# Designing a minibinder for a transglycosylase SLT domain

The target is a transglycosylase SLT domain-containing protein from Rhodanobacteraceae.

Target sequence: MNRGYRRHGAIALALGLGVANACPVRADCIDDAARYQHVDPFVLRAIAYHESRMQPATVGRNTNGTLDIGVMGINTVHLPELSGYGIRPAHLRDGCTNAYIGAYYLRRKIDKYGNTWRAVAAYHSETPALGAAYATAIRRVLASWGVLDRPPGGMTPLSR

Starting minibinder: MKKKLSDYSEKERKVIKKLFKKVGLPYTDEALKILGILIHMVLSGDIEFPKEDKKILKKIFKRY

In silico complex, binder last:
């Protein structure tokens, strides 16, 4: 049981401050979200690692003034749509909920582009150069885990 | 995940309809796209939902 993650919450790792907000999201949440959406769990884990190092408290700032929130780097451009489903910004700070939202958006890209690295690129950006750089970064994470040669839900590695 | 409401049993559809009504969504195949997020929020306690209906949602959730 990883009860330490729940008791710590998502707080900075400073001594004497507690580490409640710094606990990584549990891998089983990411894997469950991937299974539900029929996306490759290793790809989803690699996105989580790349976006946040699995840390729910992570916030990235984009040059256009938007933020990437939480484990899966959910961009604040999505908040109007998510609000229409009853999903508030505070829900993005929950690691498991964030993972389910990320899996949903990856599935939308897979539905559009097929189960391909193009879909993974589009998760980050529809701009070809930015998306390609992102897909390369995700492939590099998978390679570092020794799993790049696996077909991610039907995707075929070119370097096979 | 199932892409059409007709792919769910009658018992499942009744519970999905209640959940969509709870969150203000129309009862449509399009709304199914976010069903997984909503089920997770029910099971985590973020959306209040009847205990017997939660059992059915959990079953849908585990199927995938």
């Amino acid at each position: 049981m990883n009860r330490g993650y729940r008791r710590h919450g998502a707080i900075a790792l400073a001594l004497g401050l507690g580490v409640a907000n710094a606990c990584p999201v549990r891998a089983d949440c990411i894997d469950d979200a991937a299974r539900y959406q029929h996306v490759d769990p290793f790809v989803l884990r690699a996105i989580a690692y790349h976006e946040s190092r699995m840390q729910p408290a992570t916030v990235g700032r984009n040059t256009n003034g938007t933020l990437d929130i939480g484990v899966m780097g959910i961009n604040t451009v999505h908040l109007p749509e998510l609000s229409g489903y009853g999903i508030r910004p505070a829900h993005l700070r929950d690691g498991c909920t964030n993972a389910y939202i990320g899996a949903y958006y990856l599935r939308r890209k897979i539905d559009k582009y097929g189960n391909t690295w193009r879909a993974v690129a589009a998760y980050h950006s529809e701009t070809p150069a930015l998306g390609a750089a992102y897909a390369t970064a995700i492939r590099r994470v998978l390679a570092s885990w020794g799993v790049l040669d696996r077909p991610p839900g039907g995707m075929t590695p070119l370097s096979r | 995940m199932k892409k059409k409401l007709s792919d769910y049993s009658e018992k499942e559809r009744k519970v999905i309809k209640k959940l969509f009504k709870k969150v203000g969504l129309p009862y449509t195949d399009e709304a199914l796209k976010i069903l997984g997020i909503l089920i997770h929020m029910v099971l985590s306690g973020d959306i209040e939902f009847p205990k017997e209906d939660k059992k059915i949602l959990k079953k849908i959730f585990k199927r995938y």

The structures and effects described here are a model's predictions, and none has been checked by experiment.

## The loop facing the target's H91 and D94

The first variant combines S9T and D46K, and it should bind the target more tightly than the starting design. Binder position 9, in a loop, makes no lasting contact as serine or threonine. Position 46, in the loop after helix 2, rests against the target's H91. Lysine keeps that contact and reaches the target's D94 to form a salt bridge, while a backbone hydrogen bond from the binder's G36 to the target's Y36 disappears.

Replacing a negative charge with a positive one near an aspartate is the likeliest source of the gain, though the mutations are not tested separately. Both carry forward into the baseline, the best design so far.

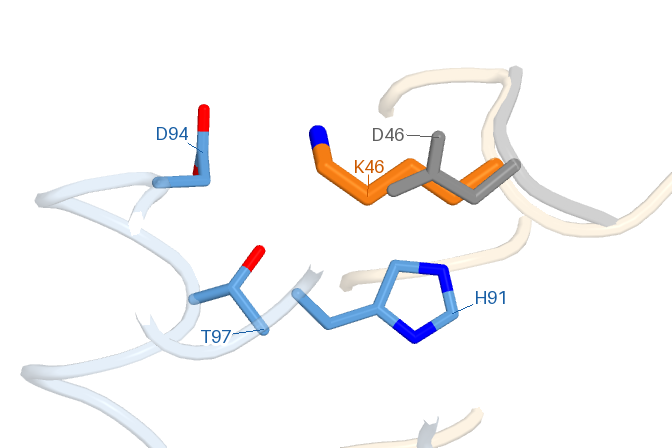
D46K beside the target's H91, D94 and T97, with the old side chain in gray, the new one in orange and target residues in blue. These views use one predicted model apiece and draw its polar contacts as dashes; a bond that most other predictions lack is treated as absent in the text.

## Helix 2 and the target's tyrosines

With I34F, the binder's predicted affinity slips. I34 sits on helix 2 against the target's Y85 and Y104, and phenylalanine touches the same rings. The binder's K33 also gains contact with Y104, and the G36 hydrogen bond returns, so the contacts alone don't explain the loss. A flat, rigid ring may simply fit here less well than a compact, branched side chain.

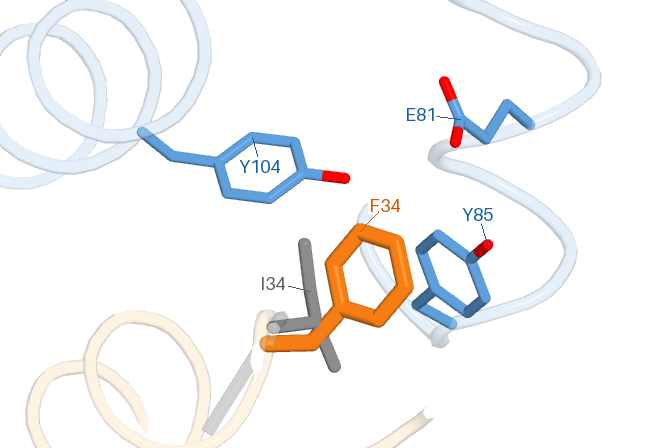
I34F with the target's E81, Y85 and Y104.

Next door, L35P is predicted to hurt binding. Both leucine and proline only graze the target's Y36, but the surroundings shift. The binder's K33 and G36 gain backbone hydrogen bonds to the target's Q37 and Y36, and its M41 meets the target's T97, while its H40 loses a hydrogen bond to the T97 backbone. Proline lacks the amide hydrogen that a helix uses to hold its shape, so it may distort helix 2.

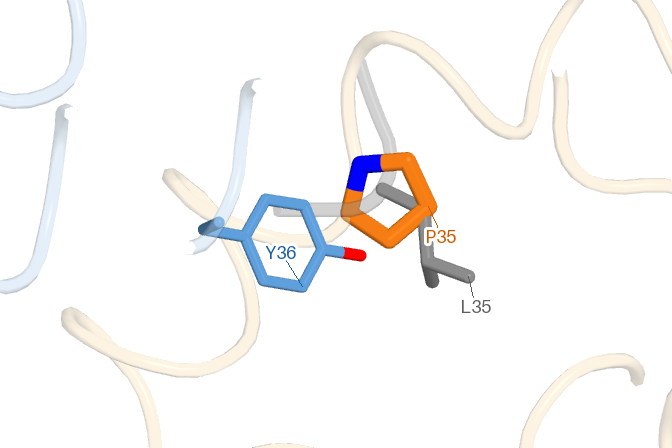
L35P next to the target's Y36.

Adding I37L and Y64R to the baseline should make binding weaker. The binder's I37, on helix 2, nestles among the target's I87, Y100, I101 and Y104, and leucine loses touch with Y104. At the binder's C-terminus, arginine keeps the tyrosine's contact with the target's Y36, reaches R35 and forms a salt bridge with D32. The binder's V23 and K33 also pick up contacts with the target's Y85 and Q37, respectively.

Leucine branches farther from the backbone than isoleucine and may fill this hydrophobic site less well, but either mutation could be responsible.

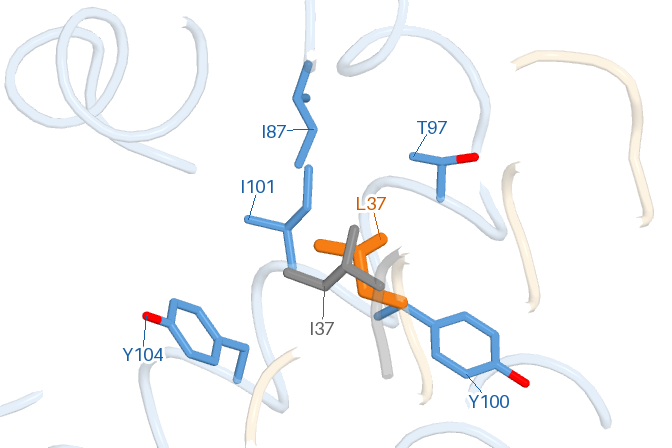
I37L among the target's I87, T97, Y100, I101 and Y104.

## The far end of helix 2, its loop and the C-terminus

Built from the same baseline, the variant with M41Y and Y64I is expected to be a much weaker binder. The model cannot place it reliably, so there are no new contacts to read. In the baseline, the binder's M41 lies against the target's I87 and H91, and its Y64 against the target's Y36. A stiff tyrosine may not fit where methionine can bend, and isoleucine gives up the terminal ring. Their separate effects are unknown.

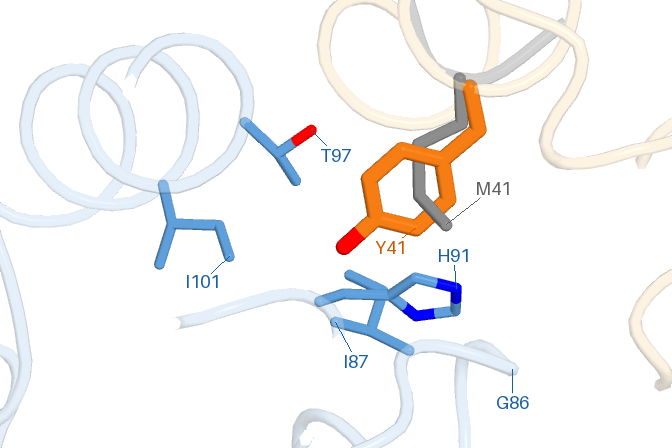
M41Y laid onto the baseline's pose, near the target's G86, I87, H91, T97 and I101.

Set against the baseline, K46R is predicted to bind less well. Like lysine, arginine touches the target's H91 and forms a salt bridge with D94. The variant even adds contacts, from the binder's G36 to the target's Y36 and from its M41 to the target's T97, which leaves the decline unexplained. Positive charge is apparently only part of the story, and lysine's smaller tip may suit this spot better.

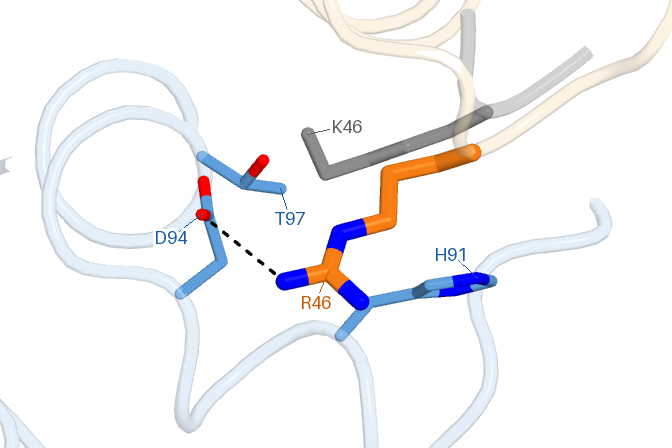
K46R beside the target's H91, D94 and T97.

The Y64M variant should bind less tightly than the baseline. Methionine still lies against the target's Y36, and the residue gains a backbone hydrogen bond to the target's R35. A broad aromatic ring plausibly makes a better partner for Y36 than a thin, flexible chain does. That fits the earlier variants with arginine and isoleucine here, although each carried another mutation.

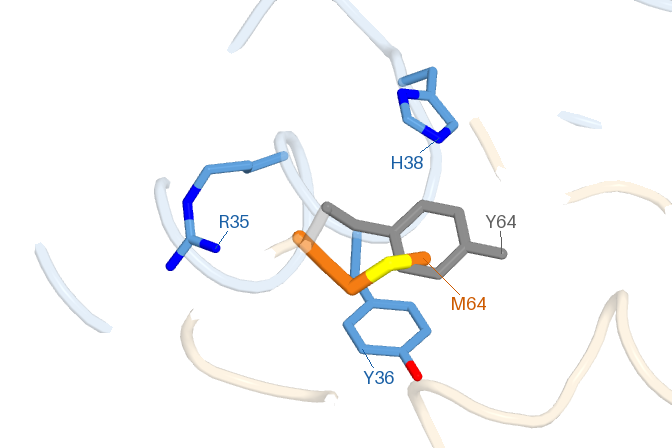
Y64M with the target's R35, Y36 and H38.

## Around the target's Y85

With L38M, predicted affinity falls sharply. The binder's L38, on helix 2, only brushes the target's Y85, yet the methionine variant has no dependable modelled position on the target. So small a contact hardly accounts for so large an effect. Leucine may instead help hold the binder's own helices in the shape that binding requires.

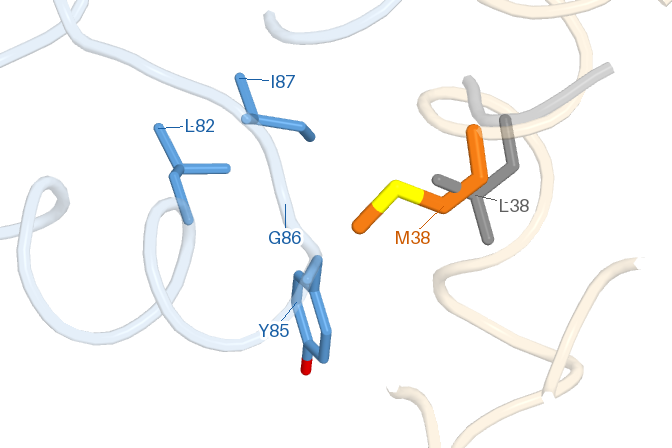
L38M laid onto the baseline's pose, near the target's L82, Y85, G86 and I87.

Together, L38R and M41L are predicted to hurt binding badly, and again the model settles on no trustworthy arrangement. Arginine puts a charge at the hydrophobic position beside the target's Y85, while leucine shortens the side chain that reached the target's I87 and H91. Since even methionine is poorly tolerated at binder position 38, arginine is a reasonable suspect, but M41L may contribute too.

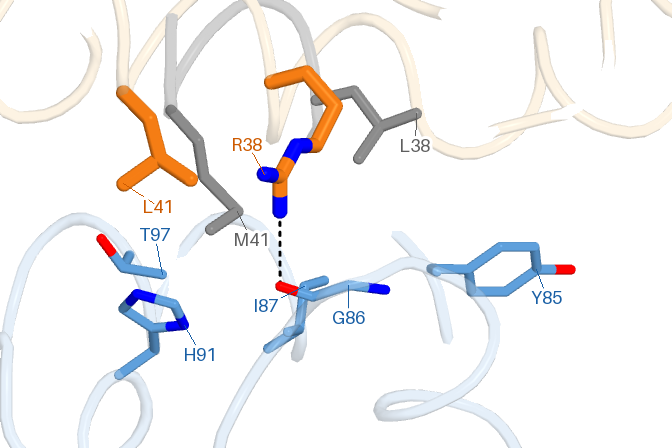
M41L and L38R with the target's Y85, G86, I87, H91 and T97.

Adding K3E and L25V should make binding tighter. The binder's K3, in the N-terminal loop, formed a salt bridge with the target's D111 in the starting design but hardly reaches it in the baseline. Glutamate makes no lasting contact. In the loop after helix 1, valine keeps the leucine's contact with the target's Y85, and elsewhere the binder's Y64 comes to rest against the target's R35.

The smaller valine may sit more neatly on Y85, or trimming this lysine-rich binder's positive charge may help. The pair cannot be untangled, and both join the baseline.

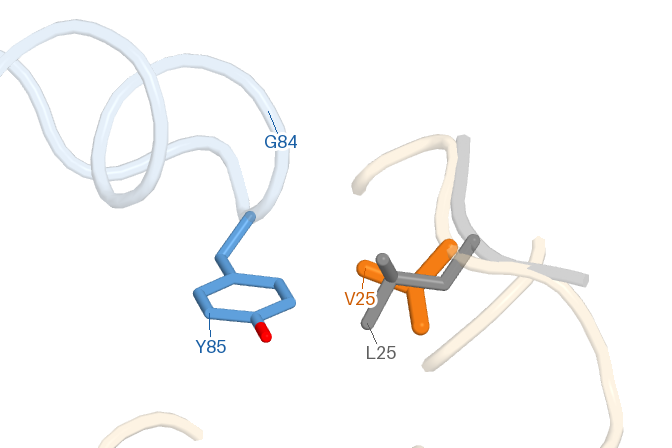
L25V beside the target's G84 and Y85.

## Helix 3 and the target's D32

Built on this new baseline, F61K is predicted to be the stronger binder. The binder's F61, on helix 3, lies against the target's Y36 and Y100. Lysine gives up both contacts and forms a salt bridge with the target's D32.

With only this mutation made, the gain belongs to it, and the inference is that a charge pair is worth more here than the aromatic contacts. As at position 46, a lysine finds a target aspartate. F61K is carried forward.

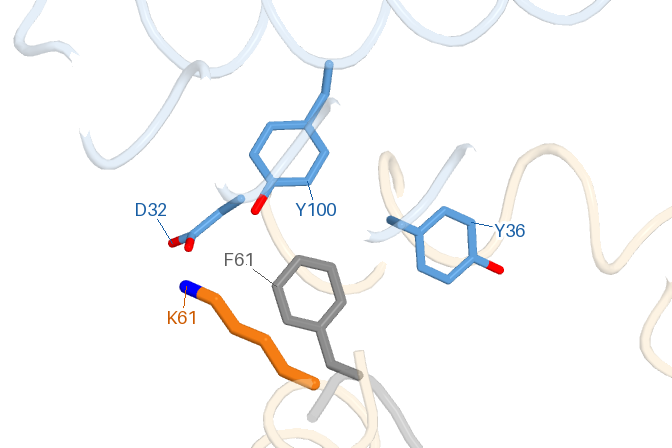
F61K with the target's D32, Y36 and Y100.

## The binding face of helix 2

Compared with the updated baseline, I34K shows far poorer predicted binding, and the model cannot dock it with confidence. The change removes the isoleucine that lies against the target's Y85 and Y104. Lysine probably brings charge into a spot that is better left nonpolar, where shedding its surrounding water is costly. Along with I34F, this suggests that both shape and hydrophobicity matter.

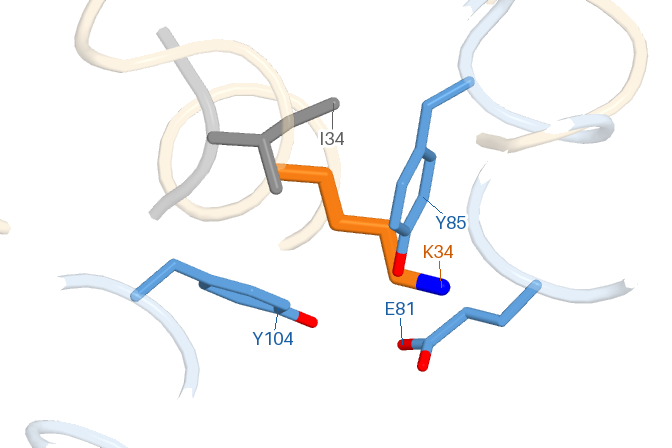
I34K laid onto the baseline's pose, near the target's E81, Y85 and Y104.

The I37M variant should hold the target less tightly than the baseline. Isoleucine touches the target's I87, Y100, I101 and Y104, whereas methionine keeps only Y100. Both are hydrophobic, so the difference probably lies in shape. Leucine also lost contact here, which suggests that isoleucine's branch close to the backbone helps it fill the site.

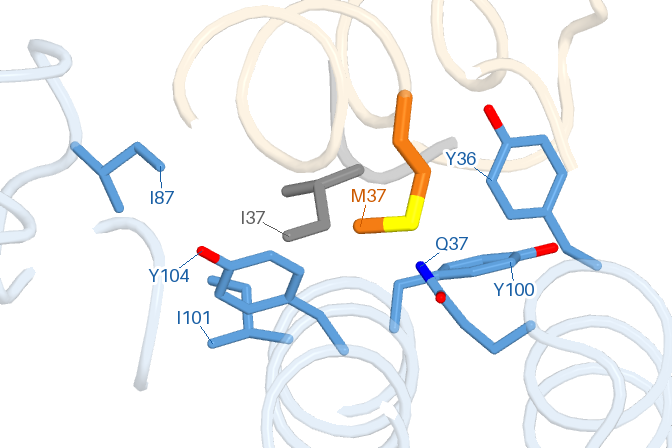
I37M with the target's Y36, Q37, I87, Y100, I101 and Y104.

Where V23I and H40K are made together, predicted affinity drops steeply, and no reliable complex emerges. The binder's V23, on helix 1, only skims the target's Y85 and G86. Its H40, on helix 2, lies against the target's C96, T97 and Y100 and hydrogen bonds to T97. Lysine would struggle to reproduce that mix of a flat ring and a well-placed polar atom, making it the likelier cause, though the extra bulk at position 23 cannot be ruled out.

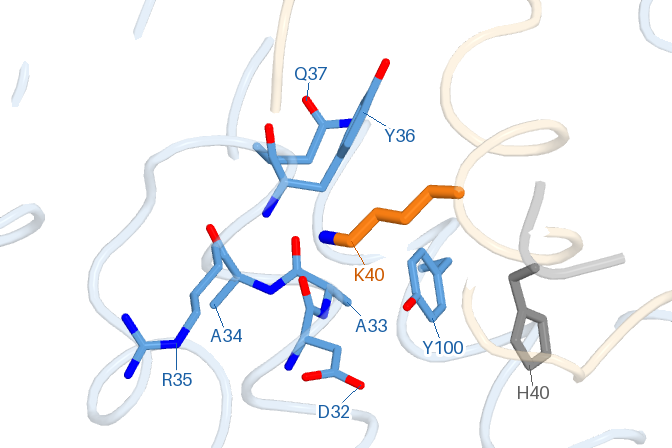
H40K laid onto the baseline's pose, with target residues including D32, R35, Y36, Q37 and Y100.

The combination of I34R and H40F is also predicted to hurt binding greatly. Arginine stays against the target's Y85 and Y104, hydrogen bonds to both and forms a salt bridge with the target's E81. Phenylalanine keeps the histidine's contacts with the target's C96, T97 and Y100 but cannot hydrogen bond to T97. The binder's V23 also settles against Y85.

The new polar contacts look attractive, yet they may not repay the cost of placing a charge at position 34, a reading consistent with I34K. The lost bond at position 40 could matter as well.

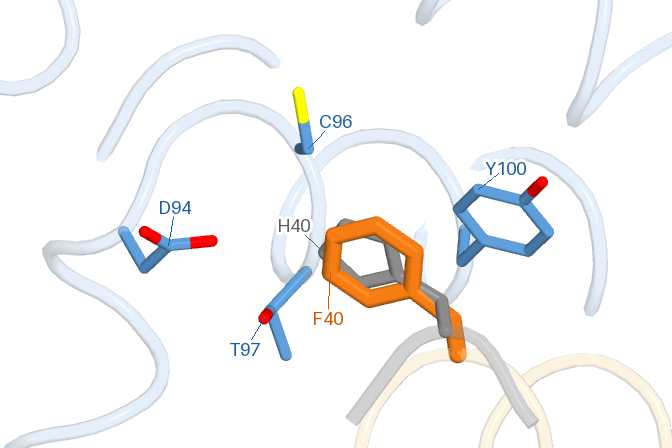
H40F with the target's D94, C96, T97 and Y100.

Adding L32I should make binding much weaker. This helix 2 residue hydrogen bonds to the target's Y36 through its backbone, and it does so with either side chain, so the contacts offer no explanation. Isoleucine is less comfortable in a helix than leucine and may disturb the binder's internal packing. The branching that seems useful at positions 34 and 37 could be a liability here.

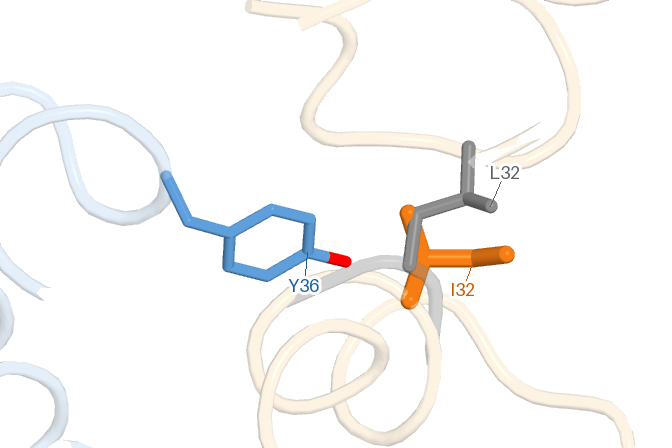
L32I next to the target's Y36.

## The periphery of the interface

Made on the same baseline, K51E is expected to be the stronger binder. Position 51, on the binder's helix 3, has no lasting target contact before or after, so nothing at the interface explains the gain. Glutamate near the start of a helix can stabilize it, and the swap also reduces the binder's positive charge. Either effect might help, and K51E joins the baseline.

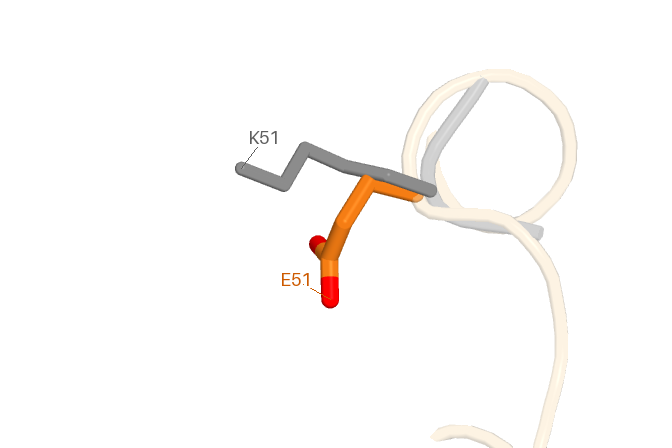
K51E, with no target residue close enough to be drawn.

When the variant with E3I and K62E is set against that baseline, its predicted binding is about the same. Isoleucine at binder position 3 just grazes the target's Y36, and position 62, on helix 3, stays clear of the target. The binder's M1 gains a contact with the target's Q37 and a backbone hydrogen bond to D111, while its K61 lies closer against D32. These additions bring no clear net benefit, and neither mutation is kept.

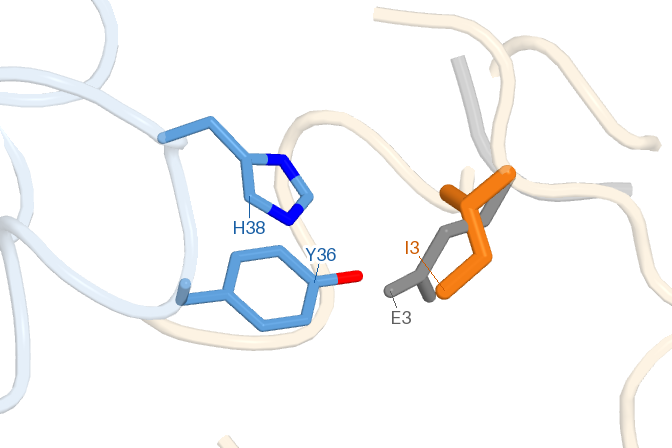
E3I near the target's Y36 and H38.

The variant with A31M and K55E should bind about as well as the baseline. On the binder's helix 2, methionine reaches the target's Y85, which alanine did not. Position 55, on helix 3, stays out of contact as lysine or glutamate. Unless the mutations offset each other, neither more contact with Y85 nor another charge reversal adds much. The baseline stays as it is.

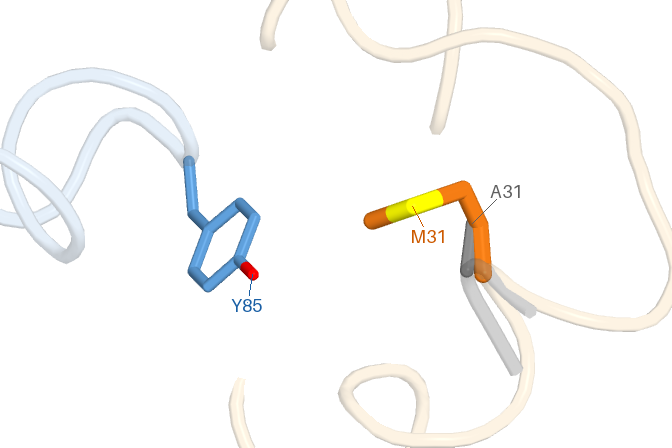
A31M beside the target's Y85.

## The complete interface

The best design carries K3E, S9T, L25V, D46K, K51E and F61K. It is predicted to bind far better than the starting design, and its interface is modelled with confidence.

Final sequence: MKEKLSDYTEKERKVIKKLFKKVGVPYTDEALKILGILIHMVLSGKIEFPEEDKKILKKIKKRY

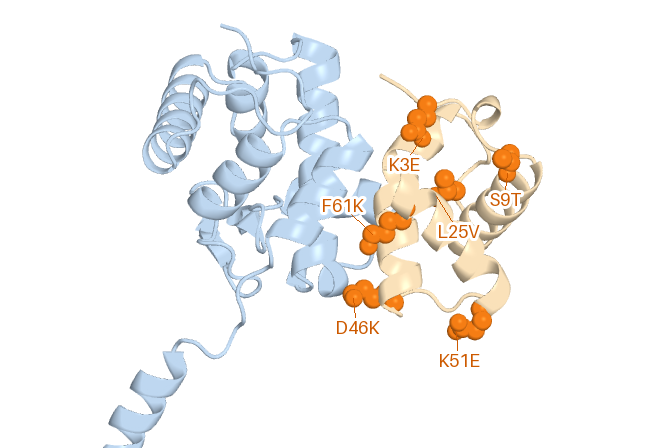
The final complex, with the target in pale blue, the binder in pale orange and side chains that differ from the start as orange spheres.

The predictions favor a binder whose helix 2 presents closely fitted, mostly hydrophobic side chains. Isoleucine is preferred at position 34, against the target's Y85 and Y104, and at position 37, among I87, Y100, I101 and Y104. The binder's H40 supplies both a ring against C96, T97 and Y100 and hydrogen bonds to T97, while its M41 covers I87, H91 and T97. Those latter positions were changed only in paired mutations, so their exact needs are less certain.

Around this center, the predictions favor lysines at binder positions 46 and 61, paired with the target's D94 and D32, and tyrosine at 64, against R35 and Y36. Valines at 23 and 25 border the target's Y85, and the backbones of the binder's L32 and K33 bond to Y36 and Q37. Away from the target, glutamate is preferred to lysine at position 51.

The changes to avoid, by these predictions, are charge or an aromatic ring at 34, leucine or methionine at 37, proline at 35 and arginine at 46. The leucines at 32 and 38 are best left alone too: their side chains have little to do with the target, yet even conservative replacements carry a large predicted cost.